The target was the regulatory protein MarR from Mucilaginibacter.

Target sequence: MNFGEDLSLQVMLVHKAYHQFLLKSFQDIDVYQHLQIIVFINRIGGSCTQKQICEGLQIEKSYLVKIIDALVQKGYILKRVSHKDRRSNQINLTARATEIADSFTNQMEKFTEAMGEHLTWQERHNCVRALKLVSENFNHIKNQGFD

Starting minibinder sequence: SEAERDADAVIASYAAALAAKSAGGDKKKIWSDFSSYMSRIRSKAERALREARRRGGADDQRLIAELNVLLELINMGLSFLKFFLSQ

Here is the predicted structure of the unmutated complex.
């Protein structure tokens, strides 16, 4: 196998292992798909506007509205009218969502320690940098209409 | 779980398709065999996904997430193999 083929196989193996770890690590799986949004809000203090989420995660506004509504219905966030800016909705995590975000962070610390076992600091850095470049190269090829 | 076993089978089948390509195998047959197998696994996964969504329990939410990971792996394998066979 050449470099690209070897890499693609390793990407699939890492993808599977990463998600199987996360699925086994969480009891409340019904927000797993949107965990990135909950973690983002928690990292900036547990409260933000929808605009901040769109900008921070580069998510399209109409798509985010659907996600926010689902998270409100499930009891993970509260949506409130801004006191000073009537054009922005205020988003607040519930205590349940904060606990999920903290639990994810703790589990990821353990996973990151295990993932990096037997890798030097330089190897870890070069791996991430190389994957970023490869990702950019694949996106470039795809956008050029490669069959 | 069955979804986990299917995920393993997807990756093993993809690795076998790459090995067959490296051995000079017929690219059209390699693609046909792989895509056929992925179609069967996808159909089973999609049926299981519909049933789990209908039931809606807590265990079904975990199964839904597992099935989504499986479907992602199928799509990755199809996309990657199509690209490498086109070279």
């Amino acid at each position: 196998m050449n470099f690209g083929e070897d890499l693609s196989l390793q990407v699939m193996l890492v993808h599977k292992a990463y998600h199987q770890f996360l699925l086994k690590s969480f009891q409340d799986i019904d927000v797993y798909q949107h965990l990135q949004i909950i973690v983002f809000i928690n990292r900036i203090g547990g409260s933000c506007t929808q605009k901040q989420i769109c900008e921070g995660l580069q998510i399209e506004k109409s798509y985010l509205v659907k996600i926010i509504d689902a998270l409100v219905q499930k009891g993970y966030i509260l949506k409130r009218v801004s006191h000073k800016d009537r054009r922005s909705n205020q988003i607040n995590l519930t205590a349940r969502a904060t606990e999920i975000a903290d639990s994810f962070t703790n589990q990821m610390e353990k996973f990151t320690e295990a993932m990096g076992e037997h890798l030097t600091w330089q190897e870890r850095h070069n791996c991430v940098r190389a994957l970023k470049l490869v990702s950019e190269n694949f996106n470039h090829i795809k956008n050029q209409g490669f069959d | 779980s069955e979804a986990e076993r299917d995920a393993d089978a997807v990756i093993a089948s993809y690795a076998a398709a790459l090995a067959a390509k490296s051995a000079g195998g017929d690219k059209k047959k390699i693609w046909s065999d792989f895509s056929s197998y992925m179609s069967r696994i996808r159909s089973k996964a999609e049926r299981a996904l519909r049933e789990a969504r209908r039931r809606g329990g807590a265990d079904d939410q975990r199964l839904i997430a597992e099935l989504n990971v499986l479907l992602e792996l199928i799509n990755m394998g199809l996309s990657f193999l199509k690209f490498f066979l086109s070279q």

All structures and binding effects described here were inferred by computation rather than measured.

The first round put phenylalanine in place of Ala15, on the binder's first helix, and arginine in place of Glu66, on its third. The alanine had rested against target Leu9, and the glutamate had grazed target Leu23. Relative to the starting design, the pair was predicted to benefit binding. Phe15 reached target Met1 as well as Leu9, Arg66 hydrogen-bonded to target Gln27, and binder Arg62 traded its hydrogen bonds to the target backbone for a salt bridge with Asp28. Either the added nonpolar contact or the rearranged polar contacts could have been responsible. This variant became the parent, the best design so far and the basis for further changes.

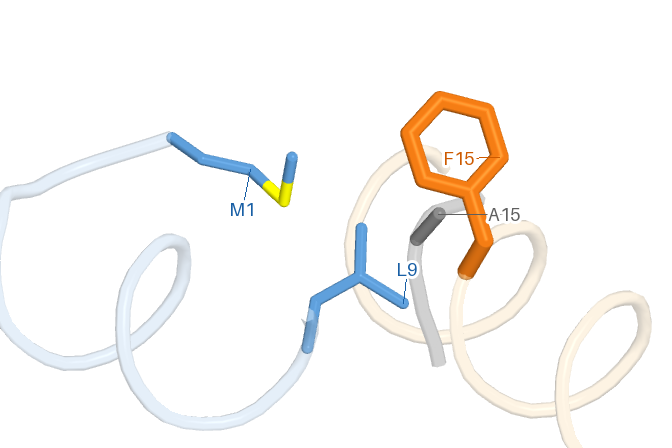
Phenylalanine (new, orange) in place of binder Ala15 (old, gray), with target Met1 and Leu9 (blue). Throughout, dashed lines are the polar contacts of just the one model drawn; only those that persist from model to model count as bonds in the text.

The second round tried tryptophan in place of Phe80, a third-helix residue lying against target Ser8 and Met12. The variant was modelled to bind much as the parent did and was not kept. Tryptophan preserved those contacts and extended to target Val11, which suggested that extra coverage there was worth little.

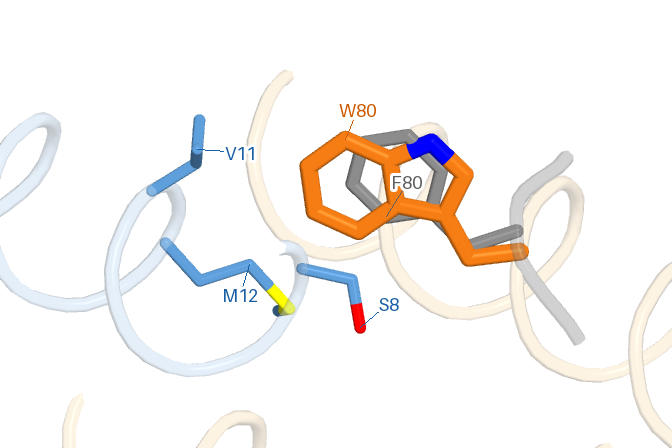
Tryptophan in place of binder Phe80, with target Ser8, Val11 and Met12.

In the third round, alanine stood in place of Asp8, which had formed a salt bridge from the first helix to target Lys16. Predicted binding trailed that of the parent, and the change was dropped. Alanine only brushed the lysine, and the loss of the complementary negative charge was the likely cause.

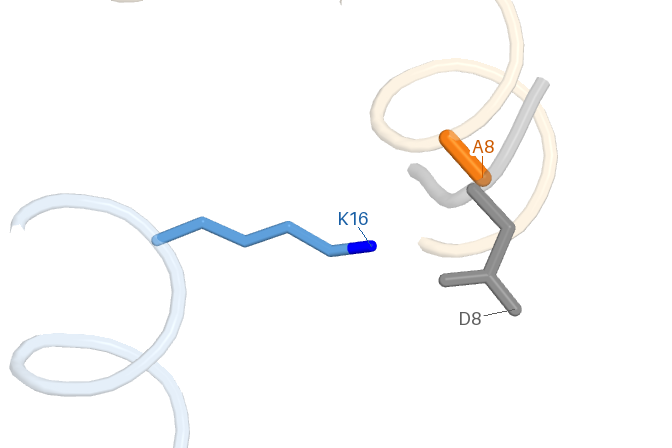
Alanine in place of binder Asp8, with target Lys16.

The fourth round introduced tryptophan in place of Phe15, which had touched target Met1 and Leu9. As far as computed binding went, the change was neutral, so phenylalanine stayed. The larger ring held Leu9 but lost Met1, implying that the Met1 contact was not essential.

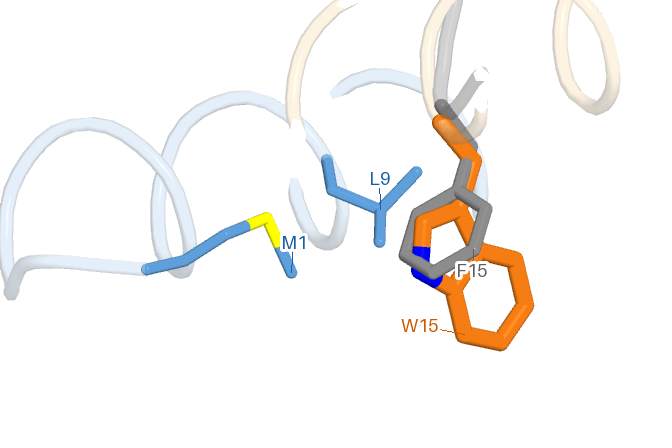
Tryptophan in place of binder Phe15, with target Met1 and Leu9.

The fifth round combined leucine in place of Ala65 with aspartate in place of Leu73, both on the third helix. Ala65 had met target Tyr32, while Leu73 had nestled among target Met12, His15 and Lys16. The combination was predicted to be severely detrimental relative to the parent and was discarded. Leu65 added contacts with target Leu23 and Gln27, but Asp73 was left with just a hydrogen bond to His15. Binder Arg62 and Met76 also lost packing against target Asp28 and Val11, respectively. Stripping water from a carboxylate in a largely nonpolar site was a plausible cost, although crowding by Leu65 could not be excluded.

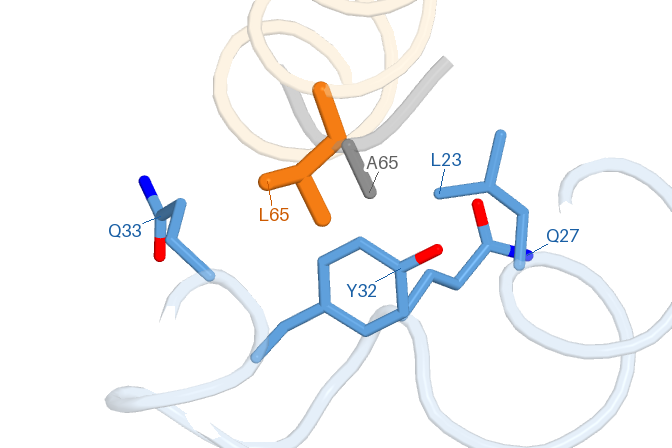
Leucine in place of binder Ala65, with target Leu23, Gln27, Tyr32 and Gln33.

The sixth round paired valine in place of Ile11 with tryptophan in place of Phe15. On the first helix, Ile11 had spanned target Met12, Leu13 and Lys16, and Phe15 had covered Met1 and Leu9. This binder was expected to hold the target about as tightly as the parent, which was retained. Val11 touched only Leu13 and Trp15 only Leu9, so the helix appeared to tolerate somewhat sparser nonpolar packing.

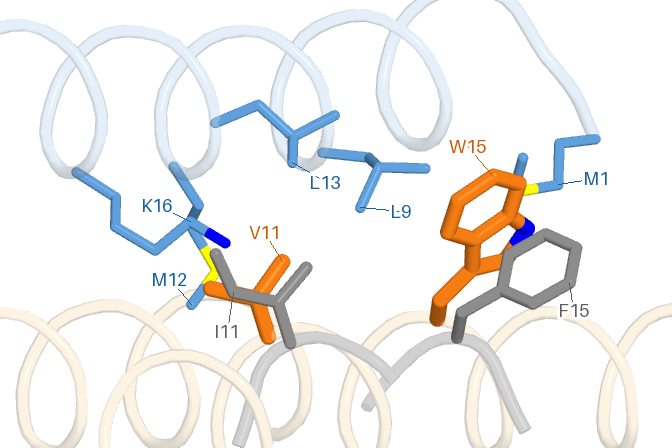
Valine and tryptophan in place of binder Ile11 and Phe15, with target Met1, Leu9, Met12, Leu13 and Lys16.

The seventh round set phenylalanine in place of Leu73 and tryptophan in place of Phe83. The leucine had contacted target Met12, His15 and Lys16, and Phe83, near the end of the third helix, had contacted target Phe146. Modelled binding resembled that of the parent, and neither change was kept. Each new ring met the same partners as its predecessor, while binder Glu72 gained a hydrogen bond to target His19 and binder Ile11 lost Met12 and Leu13. Position 73 thus seemed able to accommodate a larger hydrophobic group.

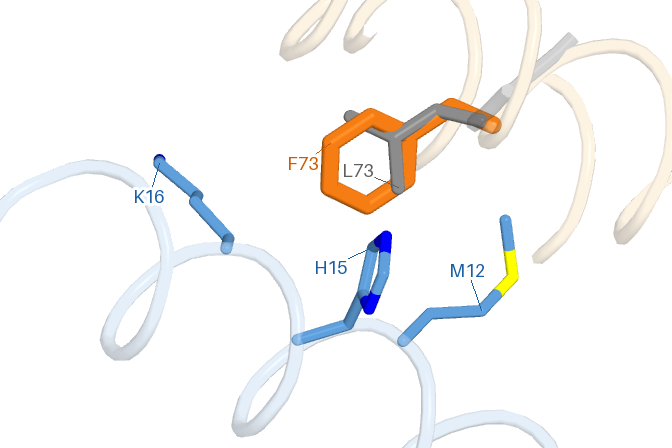
Phenylalanine in place of binder Leu73, with target Met12, His15 and Lys16.

The eighth round brought methionine in place of Arg66 and lysine in place of Asn68, on the third helix. The arginine had hydrogen-bonded to target Gln27, and the asparagine had leaned on target Gln33. For predicted binding, the pair was detrimental, and it was set aside. Met66 lay against target Gln20 and Leu23, Lys68 found no lasting partner, and binder Arg62 lost its salt bridge to target Asp28. The lost polar contacts probably outweighed the new packing, though the effects of the two changes could not be separated.

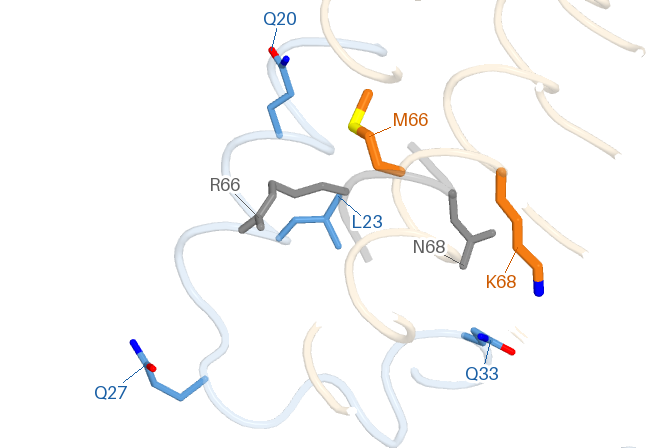
Methionine and lysine in place of binder Arg66 and Asn68, with target Gln20, Leu23, Gln27 and Gln33.

The ninth round tested phenylalanine in place of Tyr14, a first-helix residue that had hydrogen-bonded to target Ser8 and lain across Ser8, Leu9 and Met12. Relative to the parent, the change was predicted to be neutral and was not adopted. The hydrogen bond disappeared with the hydroxyl while the ring contacts survived, suggesting that the bond offered little over solvation by water.

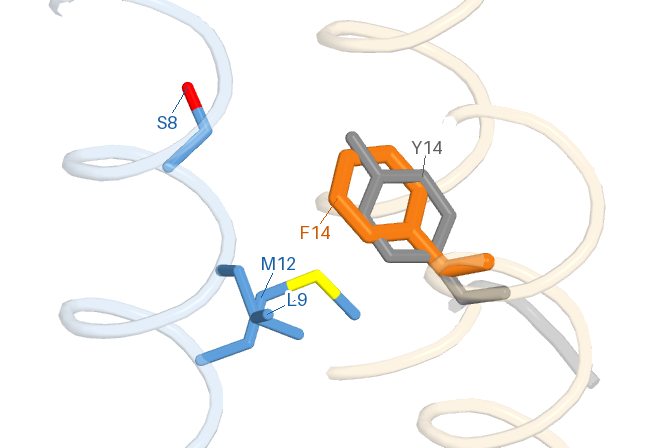
Phenylalanine in place of binder Tyr14, with target Ser8, Leu9 and Met12.

In the tenth round, isoleucine went in place of Met76, which had reached from the third helix to target Val11, Met12 and His15. The variant was computed to bind much like the parent, which stood. Of those partners, the shorter, branched side chain retained only His15, and binder Leu73 lost target Lys16. Binder Phe80 picked up Val11, perhaps compensating in part.

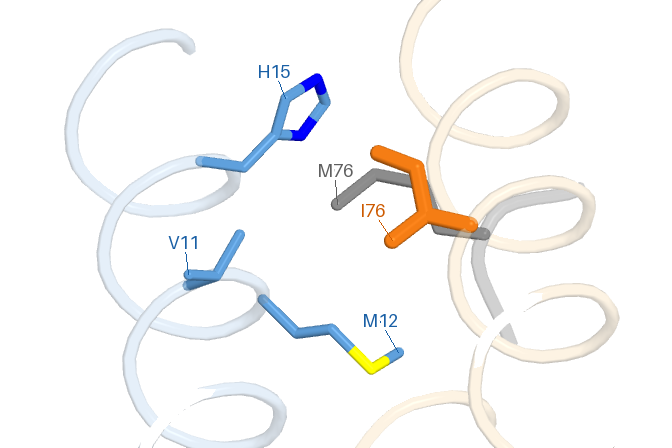
Isoleucine in place of binder Met76, with target Val11, Met12 and His15.

The eleventh round used threonine in place of Ile11 and alanine in place of Glu72. Ile11 had touched target Met12, Leu13 and Lys16, and Glu72 had hydrogen-bonded from the third helix to target His15. Predicted binding fell behind that of the parent, and both changes were dropped. Thr11 kept the old contacts and added a hydrogen bond to Lys16, whereas Ala72 scarcely reached His15 and binder Arg62 lost packing against target Asp28. The missing bond to His15 or the greater polarity at position 11 might each have explained the decline.

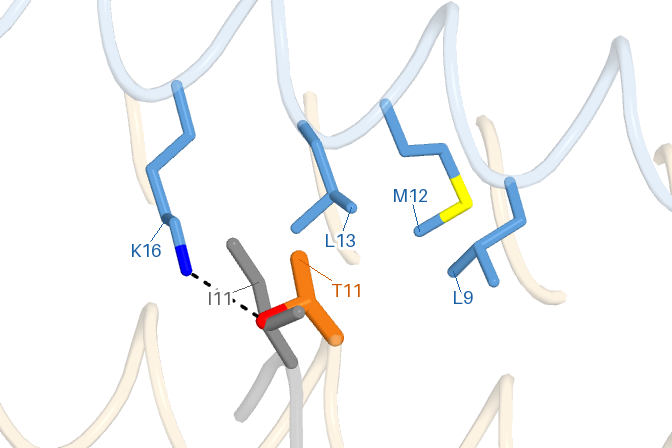
Threonine in place of binder Ile11, with target Leu9, Met12, Leu13 and Lys16.

The twelfth round put arginine in place of Lys21 and alanine in place of Ser22, on the first helix. The lysine had formed a salt bridge with target Glu5, and the serine had skimmed target Met1 and Glu5. In terms of modelled binding, the pair was neutral and was not carried forward. Arg21 maintained the bridge and Ala22 made no persistent contact, consistent with one positive charge serving as well as another.

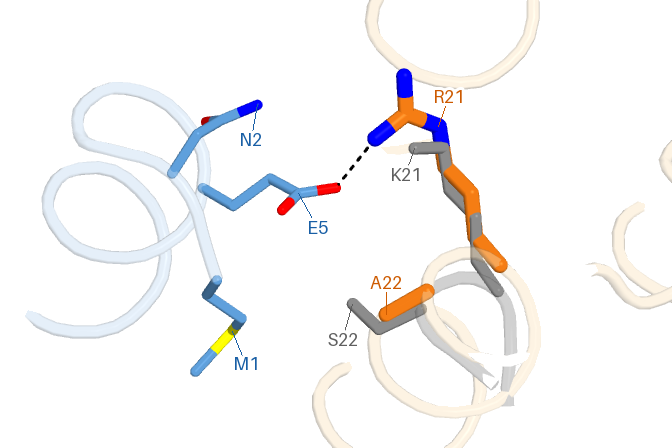
Arginine and alanine in place of binder Lys21 and Ser22, with target Met1, Asn2 and Glu5.

The thirteenth round combined glutamine in place of Arg53, a second-helix residue without a stable target contact, and asparagine in place of Leu73, the neighbour of target Met12, His15 and Lys16. These changes were predicted to harm binding relative to the parent and were rejected. Gln53 likewise stayed clear of the target, while Asn73 exchanged the leucine's packing for a hydrogen bond to His15. New contacts farther along the third helix, with target Val11, Phe138 and Phe146, evidently did not compensate. As in the fifth round, polarity at position 73 was the likelier cause, though it was not tested alone.

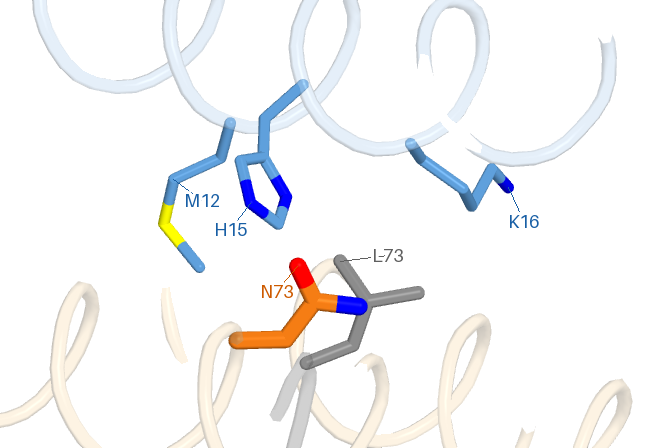
Asparagine in place of binder Leu73, with target Met12, His15 and Lys16.

The fourteenth round tried isoleucine in place of Gln61, a third-helix residue in faint contact with target Gln27 and Asp30. This binder was predicted to hold the target more tightly, and it became the new parent. Ile61 settled against Asp28 and Asp30 in a target loop. Because isoleucine could not pair with their charges, the gain probably came from a closer fit to the loop's backbone and side-chain carbons.

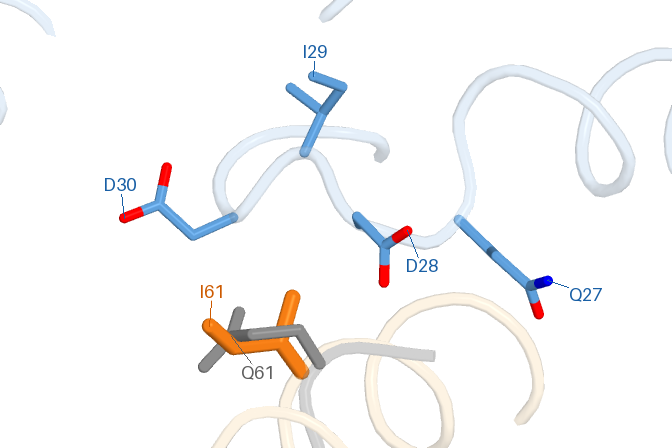
Isoleucine in place of binder Gln61, with target Gln27, Asp28, Ile29 and Asp30.

The fifteenth round introduced tyrosine in place of Phe80, which still adjoined target Ser8 and Met12. Computed binding was similar to that of the new parent, so phenylalanine remained. Tyrosine made the same contacts, and its hydroxyl apparently added nothing useful.

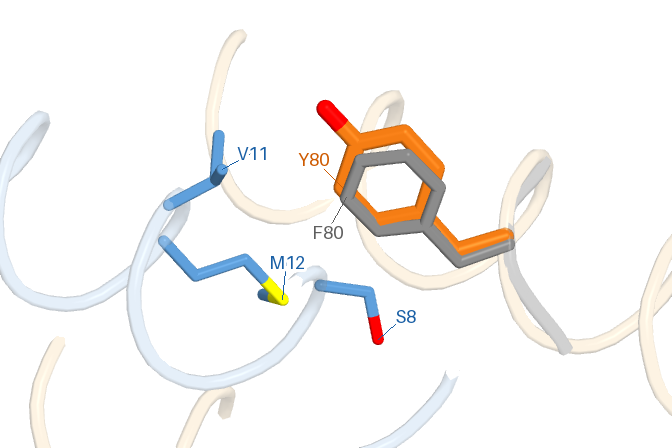
Tyrosine in place of binder Phe80, with target Ser8, Val11 and Met12.

The sixteenth round paired methionine in place of Leu73 with leucine in place of Phe80. Leu73 had touched target Met12, His15 and Lys16, and Phe80 had touched Ser8 and Met12. As far as predicted binding went, the pair was neutral and was not retained. Leu80 kept the ring's partners and Met73 lost Met12, with small contact shifts elsewhere along the helix. The result again suggested that nonpolar character mattered more than exact shape at position 73.

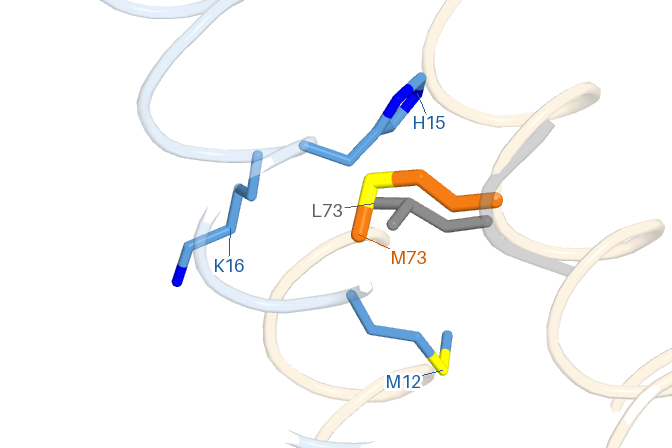
Methionine in place of binder Leu73, with target Met12, His15 and Lys16.

In the seventeenth round, glutamine stood in place of Phe80, beside target Ser8 and Met12. The change was expected to be neutral relative to the parent and was not kept. Gln80 touched only Ser8. Tolerance of even a polar side chain implied that this position contributed little through hydrophobic contact.

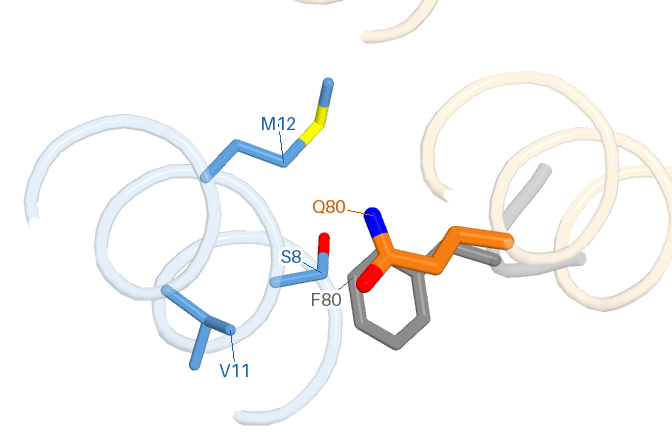
Glutamine in place of binder Phe80, with target Ser8, Val11 and Met12.

The eighteenth round tested glutamine in place of Lys21, the salt-bridge partner of target Glu5. The variant was modelled to bind about as tightly as the parent, which was retained. Glutamine made only glancing contact with Glu5, so this bridge appeared dispensable, unlike that of binder Asp8. The contacts alone did not explain the difference.

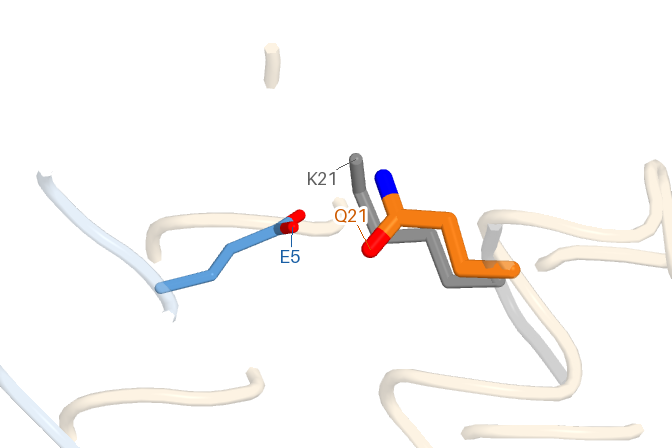
Glutamine in place of binder Lys21, with target Glu5.

The nineteenth round put tyrosine in place of Ile61, which had rested against target Asp28 and Asp30. Predicted binding trailed that of the parent, and isoleucine was kept. Tyr61 preserved those contacts and added target Ile29, but binder Arg62 and Asn68 lost their packing against target Asp28 and Gln33, respectively. The bulky ring may have disturbed the fit of its neighbours.

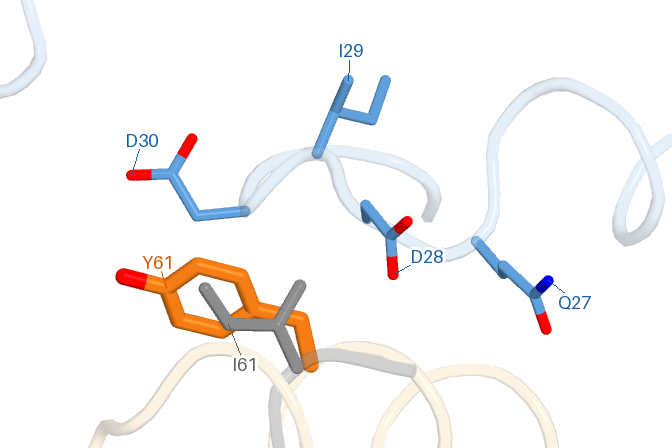
Tyrosine in place of binder Ile61, with target Gln27, Asp28, Ile29 and Asp30.

The best design overall came from the fourteenth round and carried phenylalanine in place of Ala15, isoleucine in place of Gln61 and arginine in place of Glu66. It was predicted to bind far better than the starting design, and its interface was modelled with confidence.

Final sequence: SEAERDADAVIASYFAALAAKSAGGDKKKIWSDFSSYMSRIRSKAERALREARRRGGADDIRLIARLNVLLELINMGLSFLKFFLSQ

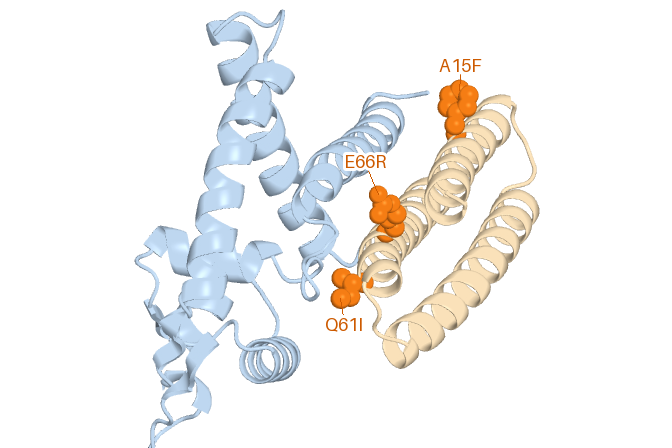
The final complex, with the target in pale blue, the binder in pale orange and the side chains differing from the start as orange spheres.

Taken together, the predictions favored a binder that laid nonpolar side chains from its first and third helices along the target helix from Ser8 to Lys16. Binder positions 11, 14, 15, 73 and 76 supplied much of this surface, with aromatic rings at 14 and 15 and leucine, methionine or phenylalanine acceptable at 73. Alongside it, they favored binder Asp8 opposite target Lys16 and, less certainly, binder Glu72 opposite target His15. At the target loop from Gln27 to Asp30, the preferred arrangement was a compact hydrophobic side chain at binder position 61, with Arg62 paired to target Asp28 and Arg66 bonded to target Gln27, although Arg66 was never changed alone.

Binder positions 21 and 80 accepted every replacement tried without predicted gain, and the Tyr14 hydroxyl was optional. The predictions argued against removing the charge at position 8 or placing a bulky ring at 61 and, on the evidence of paired changes, against polar or charged residues at 73 and disruption of the arginine contacts with the target loop.